Tuning an antibody Fv against a Rhodococcus regulatory domain

The starting design is an antibody Fv of 234 residues, a heavy and a light variable domain, and it has no reliably predicted position on its target. That target is the AraC/XylS-type helix-turn-helix domain of the probable thc operon regulatory protein from Rhodococcus erythropolis. Nothing here is measured: every structure and every effect on binding is a computer prediction.

Starting design: VH: EVQLVESGGGLVQPGRSLRLSCTASGFTFSKNIMDWVRQAPGKGLEWVAEILLTRQGGHTEYAESVKGRFTISRDDSKSIVYLQMNSLRTEDTALYYCTRVQRVLIGGSKFFYMDVWGKGTTVTVSS VL: DIQMTQSPSSVSASVGDRVTITCRASQSISTSLNWYQQKPGKAPKLLIYKASILQSGVPSRFSGSGSGTDFTLTISSLQPEDFASYFCQQTRRYPWTFGGGTKVEME

Target: RLAVDYLEAHAQQPLTVAQVARNVGVSVRSLQVGFQNSLGTTPMRQLKIIRMQKARKDLLRADPASEGVTEIAQRWGFLHVGRFAGEYKQTFGVSPSEDLRT

Computed backbone of the complex, before any changes:
Amino acid sequence: RLAVDYLEAHAQQPLTVAQVARNVGVSVRSLQVGFQNSLGTTPMRQLKIIRMQKARKDLLRADPASEGVTEIAQRWGFLHVGRFAGEYKQTFGVSPSEDLRT
Amino acid sequence: EVQLVESGGGLVQPGRSLRLSCTASGFTFSKNIMDWVRQAPGKGLEWVAEILLTRQGGHTEYAESVKGRFTISRDDSKSIVYLQMNSLRTEDTALYYCTRVQRVLIGGSKFFYMDVWGKGTTVTVSS
Amino acid sequence: DIQMTQSPSSVSASVGDRVTITCRASQSISTSLNWYQQKPGKAPKLLIYKASILQSGVPSRFSGSGSGTDFTLTISSLQPEDFASYFCQQTRRYPWTFGGGTKVEME
């Protein structure tokens, strides 16, 4: 739980598993075992989920005249906008462009 | 007629919890953004929380003063929005309003406004 | 956070007066500015959104103007039912923030 809170707080920053483990006071192994046992996922996969959700929140609130899909995707660490858009649509059932313009 | 009716307020001690409810009628609840706004006695308005449409992910946003203590949620089948308030403090004392928020696209830009307000429910946090 | 500063905090006026209330944002909010009226013991009521668009059912004596950081609500000829408090609200960036309010009271 503390590690998920840490991921949420630092989702905009480059993170490694080692950095997360160090900052929440556990070994890397304990962190990964804990994520698998509690959530059924890895810390880095959870970070991607968190980033995708934060990008969606930004897209739903953004002014399309001021910000585009590319800017918002890159804000949350997604370097390949086409890949981001495909994964976004697969995850949420709508494109990022659709959410930006709602 | 479009209405929002809040309930669940009361007198509680610091550190305790309350859950507010807001029952909506007269509009398609599931298609609307819902917010909570509070007003301390004799003071101005403070935005508290917001929840987007369930079909758009049900994303929430909170004022910093309540983040981690309050949780907004919605039940579209009952047309109710909730505010779960934990670890209440004396500074949370206020009249709590439920609001309907419109999101409109005008000239390629989004605008938000609170077009319907409930009458409010009073929360008093006092020893 | 974007702070909204309203002035004046109160104004004494008579029926028929022109009343002007101002609202200043701590940074540009374009036209993402709403005005609300609140009578004693009642919930706020939306008057104006997007700085200048009148909500349905609001009398034409109310008008709003401004863009960027400086905004004005004007009541062209004050009526008895207009004695109330008025609040601006920005919706450019979370958290949504309100001005401190302006009380319009009978002279």

Binder residues carry the prefix H: for the heavy chain or L: for the light chain, and residues without a prefix belong to the target. Numbering runs sequentially along each chain and follows no antibody scheme. A script chooses the mutations and applies them to the current lead, the best design so far, which at first is the starting design.

1. H:G57V + H:G58V replaces neighbouring CDR-H2 glycines, whose contacts are unknown while the Fv lacks a settled position. Would a colleague be justified in expecting poorer binding than with the current lead? Yes, predicted binding is weaker, and the pair is dropped. The placement stays uncertain. Glycine allows backbone turns that branched valine resists, so the loop may be strained at either position.

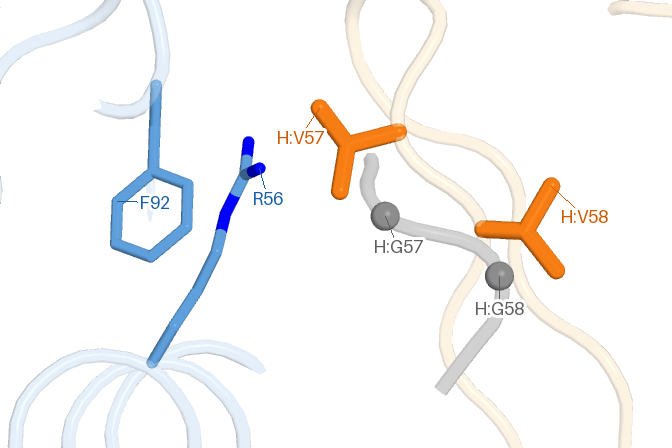
H:G57V + H:G58V is shown with target R56 and F92, with old side chains in gray, new ones in orange and target residues in blue. These views use one predicted model apiece and draw its polar contacts as dashes; some don't hold up in repeat predictions, and the text doesn't count them.

2. H:R55Q + H:R103N exchanges arginines in CDR-H2 and CDR-H3, neither with an identifiable partner, for neutral amides. Does this leave predicted binding unchanged? No, it goes down, so both arginines stay. No trustworthy interface emerges. Lost positive charge or lost reach could be responsible, but the two mutations cannot be judged separately.

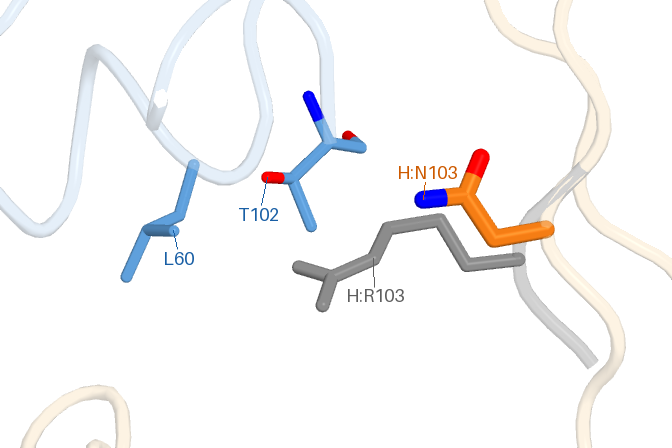
H:R103N is shown with target L60 and T102.

3. H:F111Y adds a hydroxyl to a CDR-H3 ring whose contacts cannot be assigned. Is any binding penalty predicted? None, and no bonus either, so the current lead stands. The Fv is still not placed with confidence. Tyrosine preserves the aromatic ring, which may be why the exchange matters little.

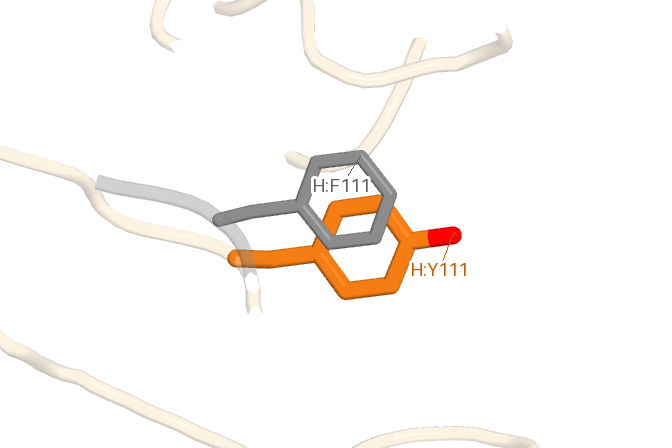
H:F111Y is shown, with no target residue near enough to draw.

4. H:K110H + L:Y94R puts a shorter, mostly neutral ring in place of a CDR-H3 lysine and a positive charge in place of a CDR-L3 tyrosine. Neither old residue has dependable contacts in the current lead. How does this design compare? It probably underperforms, with weaker predicted binding, and is discarded. Its position is also unresolved, so contacts cannot tell us whether the amine, the aromatic ring or both are missed.

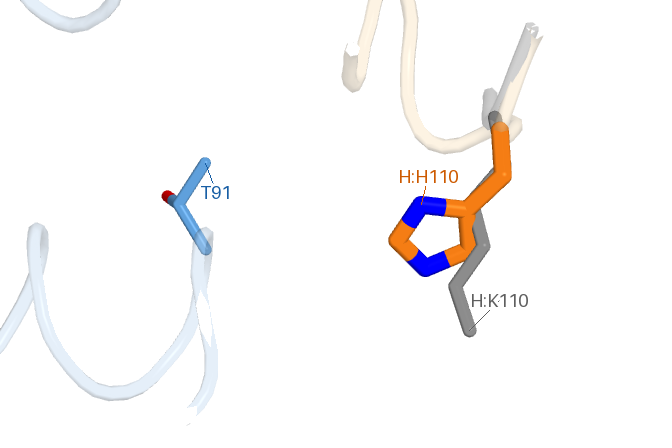
H:K110H is shown with target T91, with the old binder laid onto the new pose.

5. H:G57E + H:R103Q adds an acid to CDR-H2 and takes a positive charge from CDR-H3, at positions with no established partners. Is it true, as a colleague might suspect, that this design binds more poorly? Yes, according to the prediction, and it is set aside. There is again no reliable interface to inspect. Both positions have now been changed in two unfavorable designs, though always alongside another mutation.

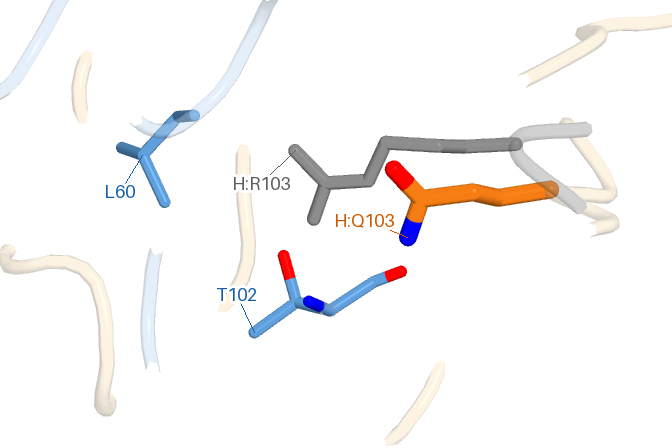
H:R103Q is shown with target L60 and T102.

6. L:S30G removes a small polar side chain from CDR-L1, where no contact can be named. Does binding stay as it is? Yes, the prediction is about the same, and the serine is retained. The Fv remains without a settled position, and extra flexibility here seems to offer little.

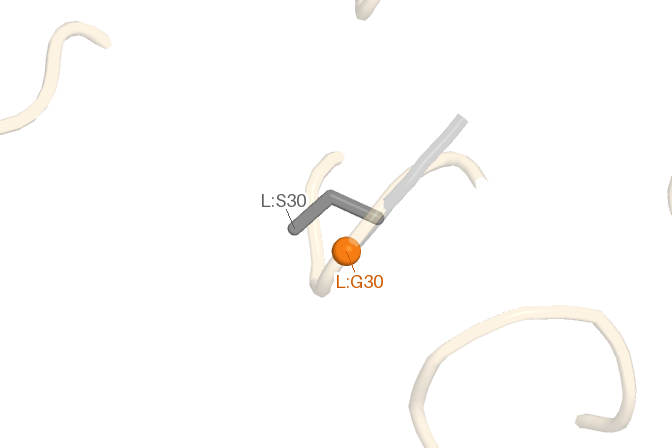
L:S30G is shown, with no target residue within drawing distance.

7. H:H59D replaces a CDR-H2 histidine, its partners uncertain, with a short acid. Does it cost any binding? No cost is predicted, nor any gain, so the mutation is not carried forward. Because the placement stays doubtful, this tolerance says little about what the position would prefer in a well-formed interface.

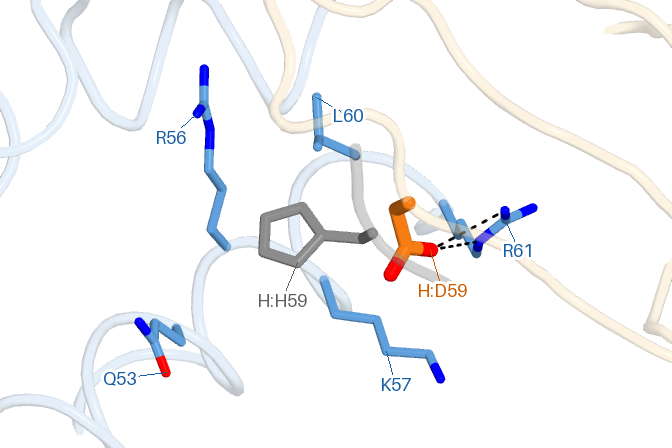
H:H59D is shown with target Q53, R56, K57, L60 and R61.

8. H:H59E + H:S109H puts a longer acid at the same position and enlarges a CDR-H3 serine, which likewise has no assignable contacts. How would you rate it against the current lead? It probably falls short, with lower computed binding, and is dropped. No dependable contacts explain the result. Since aspartate is tolerated at H:59, suspicion falls on the extra length of glutamate or on the new histidine at H:109.

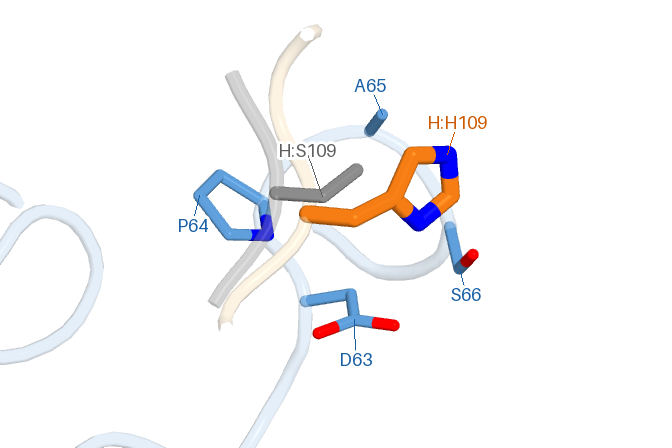
H:S109H is shown with target D63, P64, A65 and S66.

9. H:G108M places a long nonpolar side chain on a CDR-H3 glycine with no known partner. Suppose a colleague expects weaker binding: would you agree? No, predicted binding is comparable, and the current lead is unchanged. The Fv still finds no definite position. This part of the loop appears to accept bulk without profiting from it.

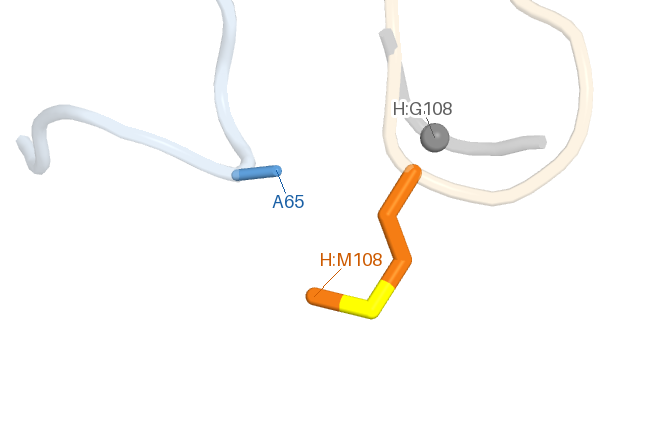
H:G108M is shown with target A65.

10. H:Q56E + H:V101T turns a CDR-H2 amide into an acid and a CDR-H3 valine into a polar residue of similar shape. The contacts of both old residues are undetermined. Is predicted binding unchanged? No, it goes up, and this design becomes the current lead. An interface can now be described: H:E56 makes a backbone hydrogen bond to target R56 and rests against L60, both in a helix, while H:T101 has no consistent target contact. A negative charge plausibly suits the neighbourhood of R56, but threonine might help by shaping CDR-H3, so neither mutation earns the credit alone.

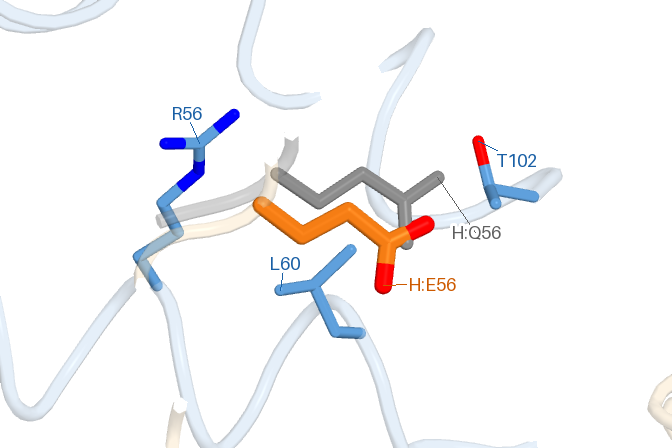
H:Q56E is shown with target R56, L60 and T102.

11. H:G57V + H:Y113R alters a glycine that only grazes target R56 and a CDR-H3 tyrosine with no lasting target contact. Any penalty in predicted binding? Yes, a large one, and the design is rejected. The Fv loses its defined position. Valine may distort the loop beside H:E56, and arginine may disturb CDR-H3, but this pair does not separate those possibilities.

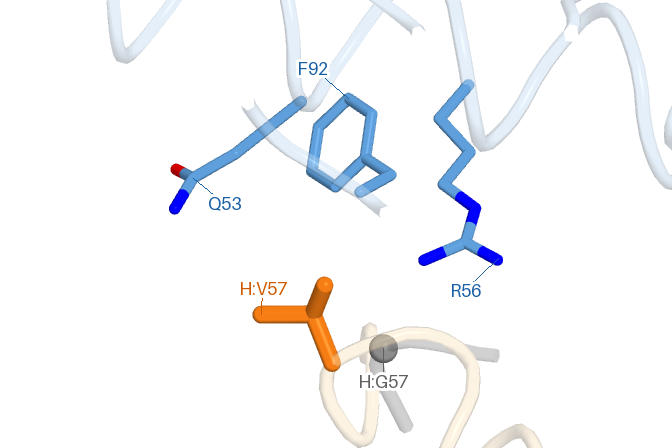
H:G57V is shown with target Q53, R56 and F92.

12. H:L53P + H:G107D brings proline into CDR-H2 and aspartate into CDR-H3, replacing residues that do not steadily touch the target. How does it measure up to the current lead? It probably matches it in predicted binding, and is not adopted. Neither new residue engages the target, but contacts shift elsewhere. The backbone hydrogen bond to target R56 passes from H:E56 to H:R55, H:E61 settles against target R61, and H:R103 hydrogen bonds to the backbone of T102. These rearrangements seem to bring no net benefit.

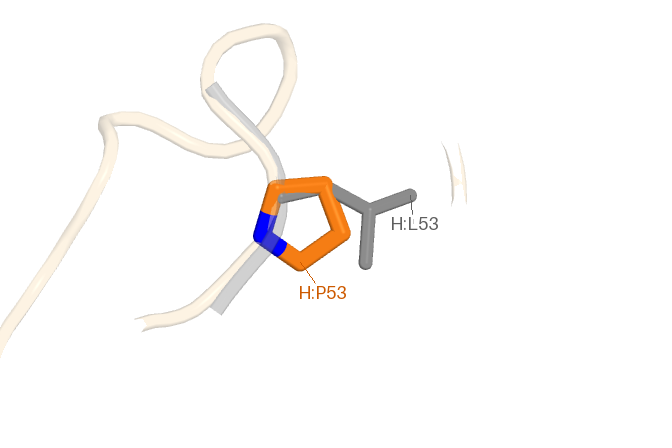
H:L53P is shown, with no target residue close enough to include.

13. H:E56R + H:L105N reverses the charge of the residue that meets target R56 and L60, and makes polar a CDR-H3 leucine that lies against P64 and R101. Would you side with a colleague who expects poorer binding? Yes, predicted binding is far weaker, and both mutations are discarded. The Fv can no longer be placed reliably. The new arginine may be repelled by target R56, and asparagine is probably a poor substitute against the nonpolar ring of P64. Either change could account for the loss.

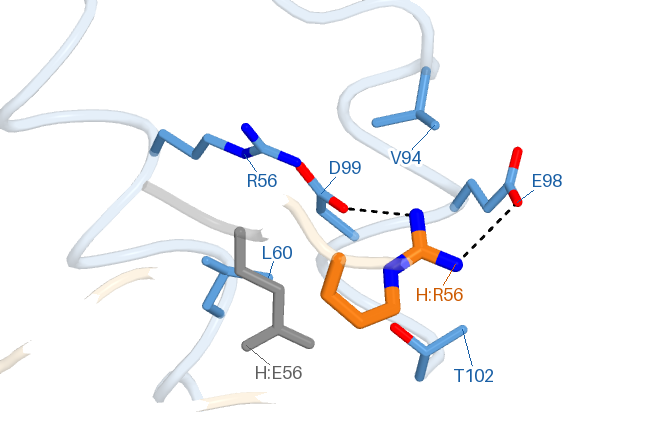
H:E56R is shown with target R56, L60, V94, E98, D99 and T102.

14. H:G57V now comes alone, replacing the glycine that brushes target R56. Does it leave binding where it is? No, predicted binding falls sharply, and the glycine stays. The defined interface disappears too. This mutation is therefore enough to produce a loss like that in design 11, which leaves the effect of H:Y113R unknown. Every design with valine or glutamate at H:57 fares worse, suggesting that the loop needs glycine's backbone freedom or lacks room for these side chains.

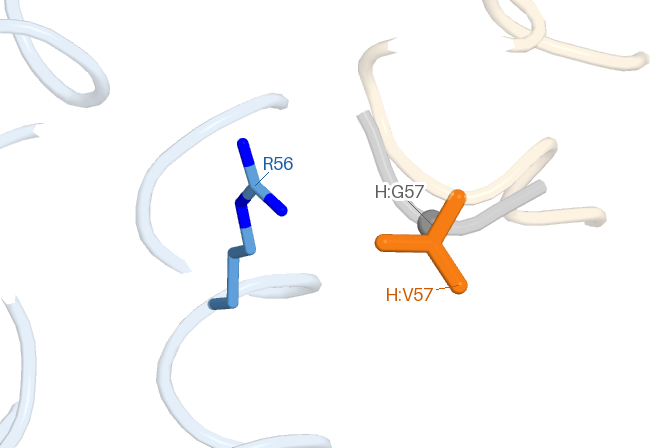
H:G57V is shown with target R56.

15. H:I106L moves the branch point of a CDR-H3 side chain that has no persistent contact with the target. Is there a binding penalty? None; the prediction shows a slight bonus, and this design becomes the current lead. Leucine makes no steady contact either, so the contacts do not explain the gain. It might ease the local backbone shape next to H:L105.

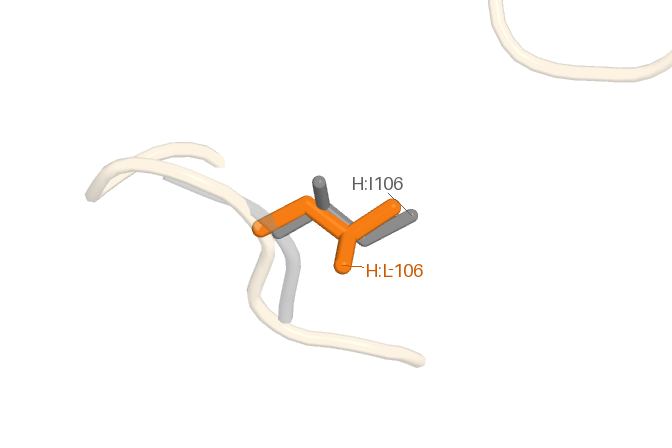
H:I106L is shown, with no target residue near enough to appear.

16. H:D115I replaces an acid near the base of CDR-H3, which has no regular target partner, with a branched nonpolar residue. How should it be rated against the current lead? It probably underperforms slightly in predicted binding, so the aspartate is kept. Isoleucine does not engage the target, although H:H59 gains a backbone hydrogen bond to target R61 and H:E61 comes to lie against K57. The added contacts do not explain the decline. One possibility is that the aspartate helps support the loop.

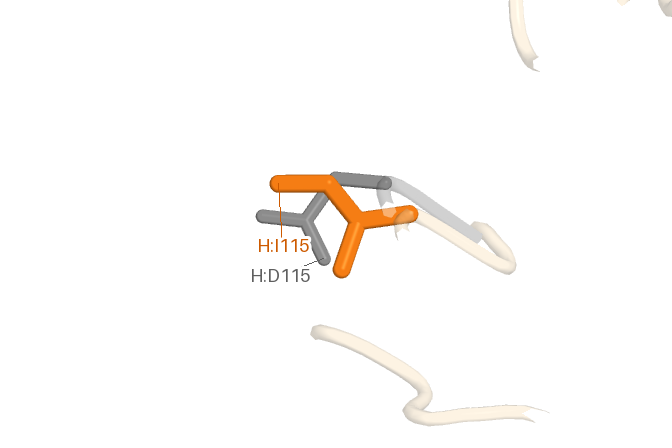
H:D115I is shown, with no target residue in drawing range.

17. L:R92S + L:W96I shrinks two CDR-L3 residues: an arginine that forms a salt bridge with target D63, and a tryptophan with no stable target contact. Does a colleague's hunch that this design binds more poorly hold up? No, it is predicted to bind more strongly, and it becomes the current lead. L:S92 gives up the salt bridge, while L:I96 now sits against target R61. L:T91 also gains a backbone hydrogen bond to R61, and H:L52 loses its contact with that residue. The smaller side chains may let CDR-L3 fit more closely around R61, outweighing the lost charge pair, though neither mutation is tested alone.

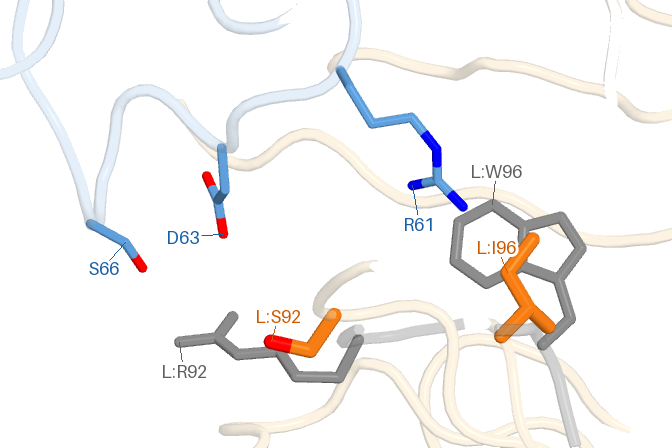
L:R92S + L:W96I is shown with target R61, D63 and S66.

The best design overall is design 17, which carries H:Q56E + H:V101T + H:I106L + L:R92S + L:W96I. Its predicted binding is far better than that of the starting design, and its interface is modelled with moderate confidence.

Final design: VH: EVQLVESGGGLVQPGRSLRLSCTASGFTFSKNIMDWVRQAPGKGLEWVAEILLTREGGHTEYAESVKGRFTISRDDSKSIVYLQMNSLRTEDTALYYCTRTQRVLLGGSKFFYMDVWGKGTTVTVSS VL: DIQMTQSPSSVSASVGDRVTITCRASQSISTSLNWYQQKPGKAPKLLIYKASILQSGVPSRFSGSGSGTDFTLTISSLQPEDFASYFCQQTSRYPITFGGGTKVEME

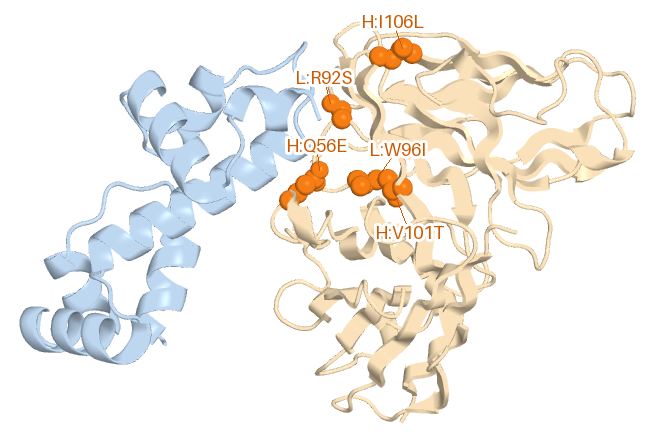
The whole final complex is shown with the target in pale blue, the binder in pale orange and the side chains that differ from the start as orange spheres.

The predictions favor a binder that covers the target's helical stretch from Q53 to R61, the loop that follows, and the chain end from L100 to T102. Target R61 is a focal point, and its charged tip and long stem suit a mixture of polar and nonpolar partners. The acid H:E50 forms a salt bridge with it, L:Y94 and the backbone of L:T91 supply hydrogen bonds, and H:F112, L:Y94 and L:I96 surround it. In CDR-L3, serine at L:92 together with isoleucine at L:96 is preferred over the bulkier original pair.

Along the helix, the favored design has H:L52 and H:E56 against target L60, with H:E56 also making its backbone hydrogen bond to R56. H:H59 lies on Q53 and K57, and the framework holds K57 through a backbone hydrogen bond from H:T60 and a salt bridge from H:E61. This basic surface appears to suit an acid at H:56, which arrives together with threonine at H:101. Acids are no general remedy, however, since those tried at H:59 bring no gain to the starting design.

In CDR-H3, the modelled interface uses long, positive side chains to reach the target's backbone. H:R103 hydrogen bonds to the main chain of L60 and T102, and H:K110 to that of L59, L60, A62, L100 and T102. Nonpolar H:L105 covers P64 and R101, and leucine is slightly preferred beside it at H:106.

The clearest thing to avoid is valine in place of H:G57, which alone causes a large predicted loss even though the glycine hardly meets the target. The predictions also lean against a positive charge at H:56, a polar residue at H:105, shorter replacements for H:R103 or H:K110, and arginine at L:94, though each of these warnings rests on paired mutations.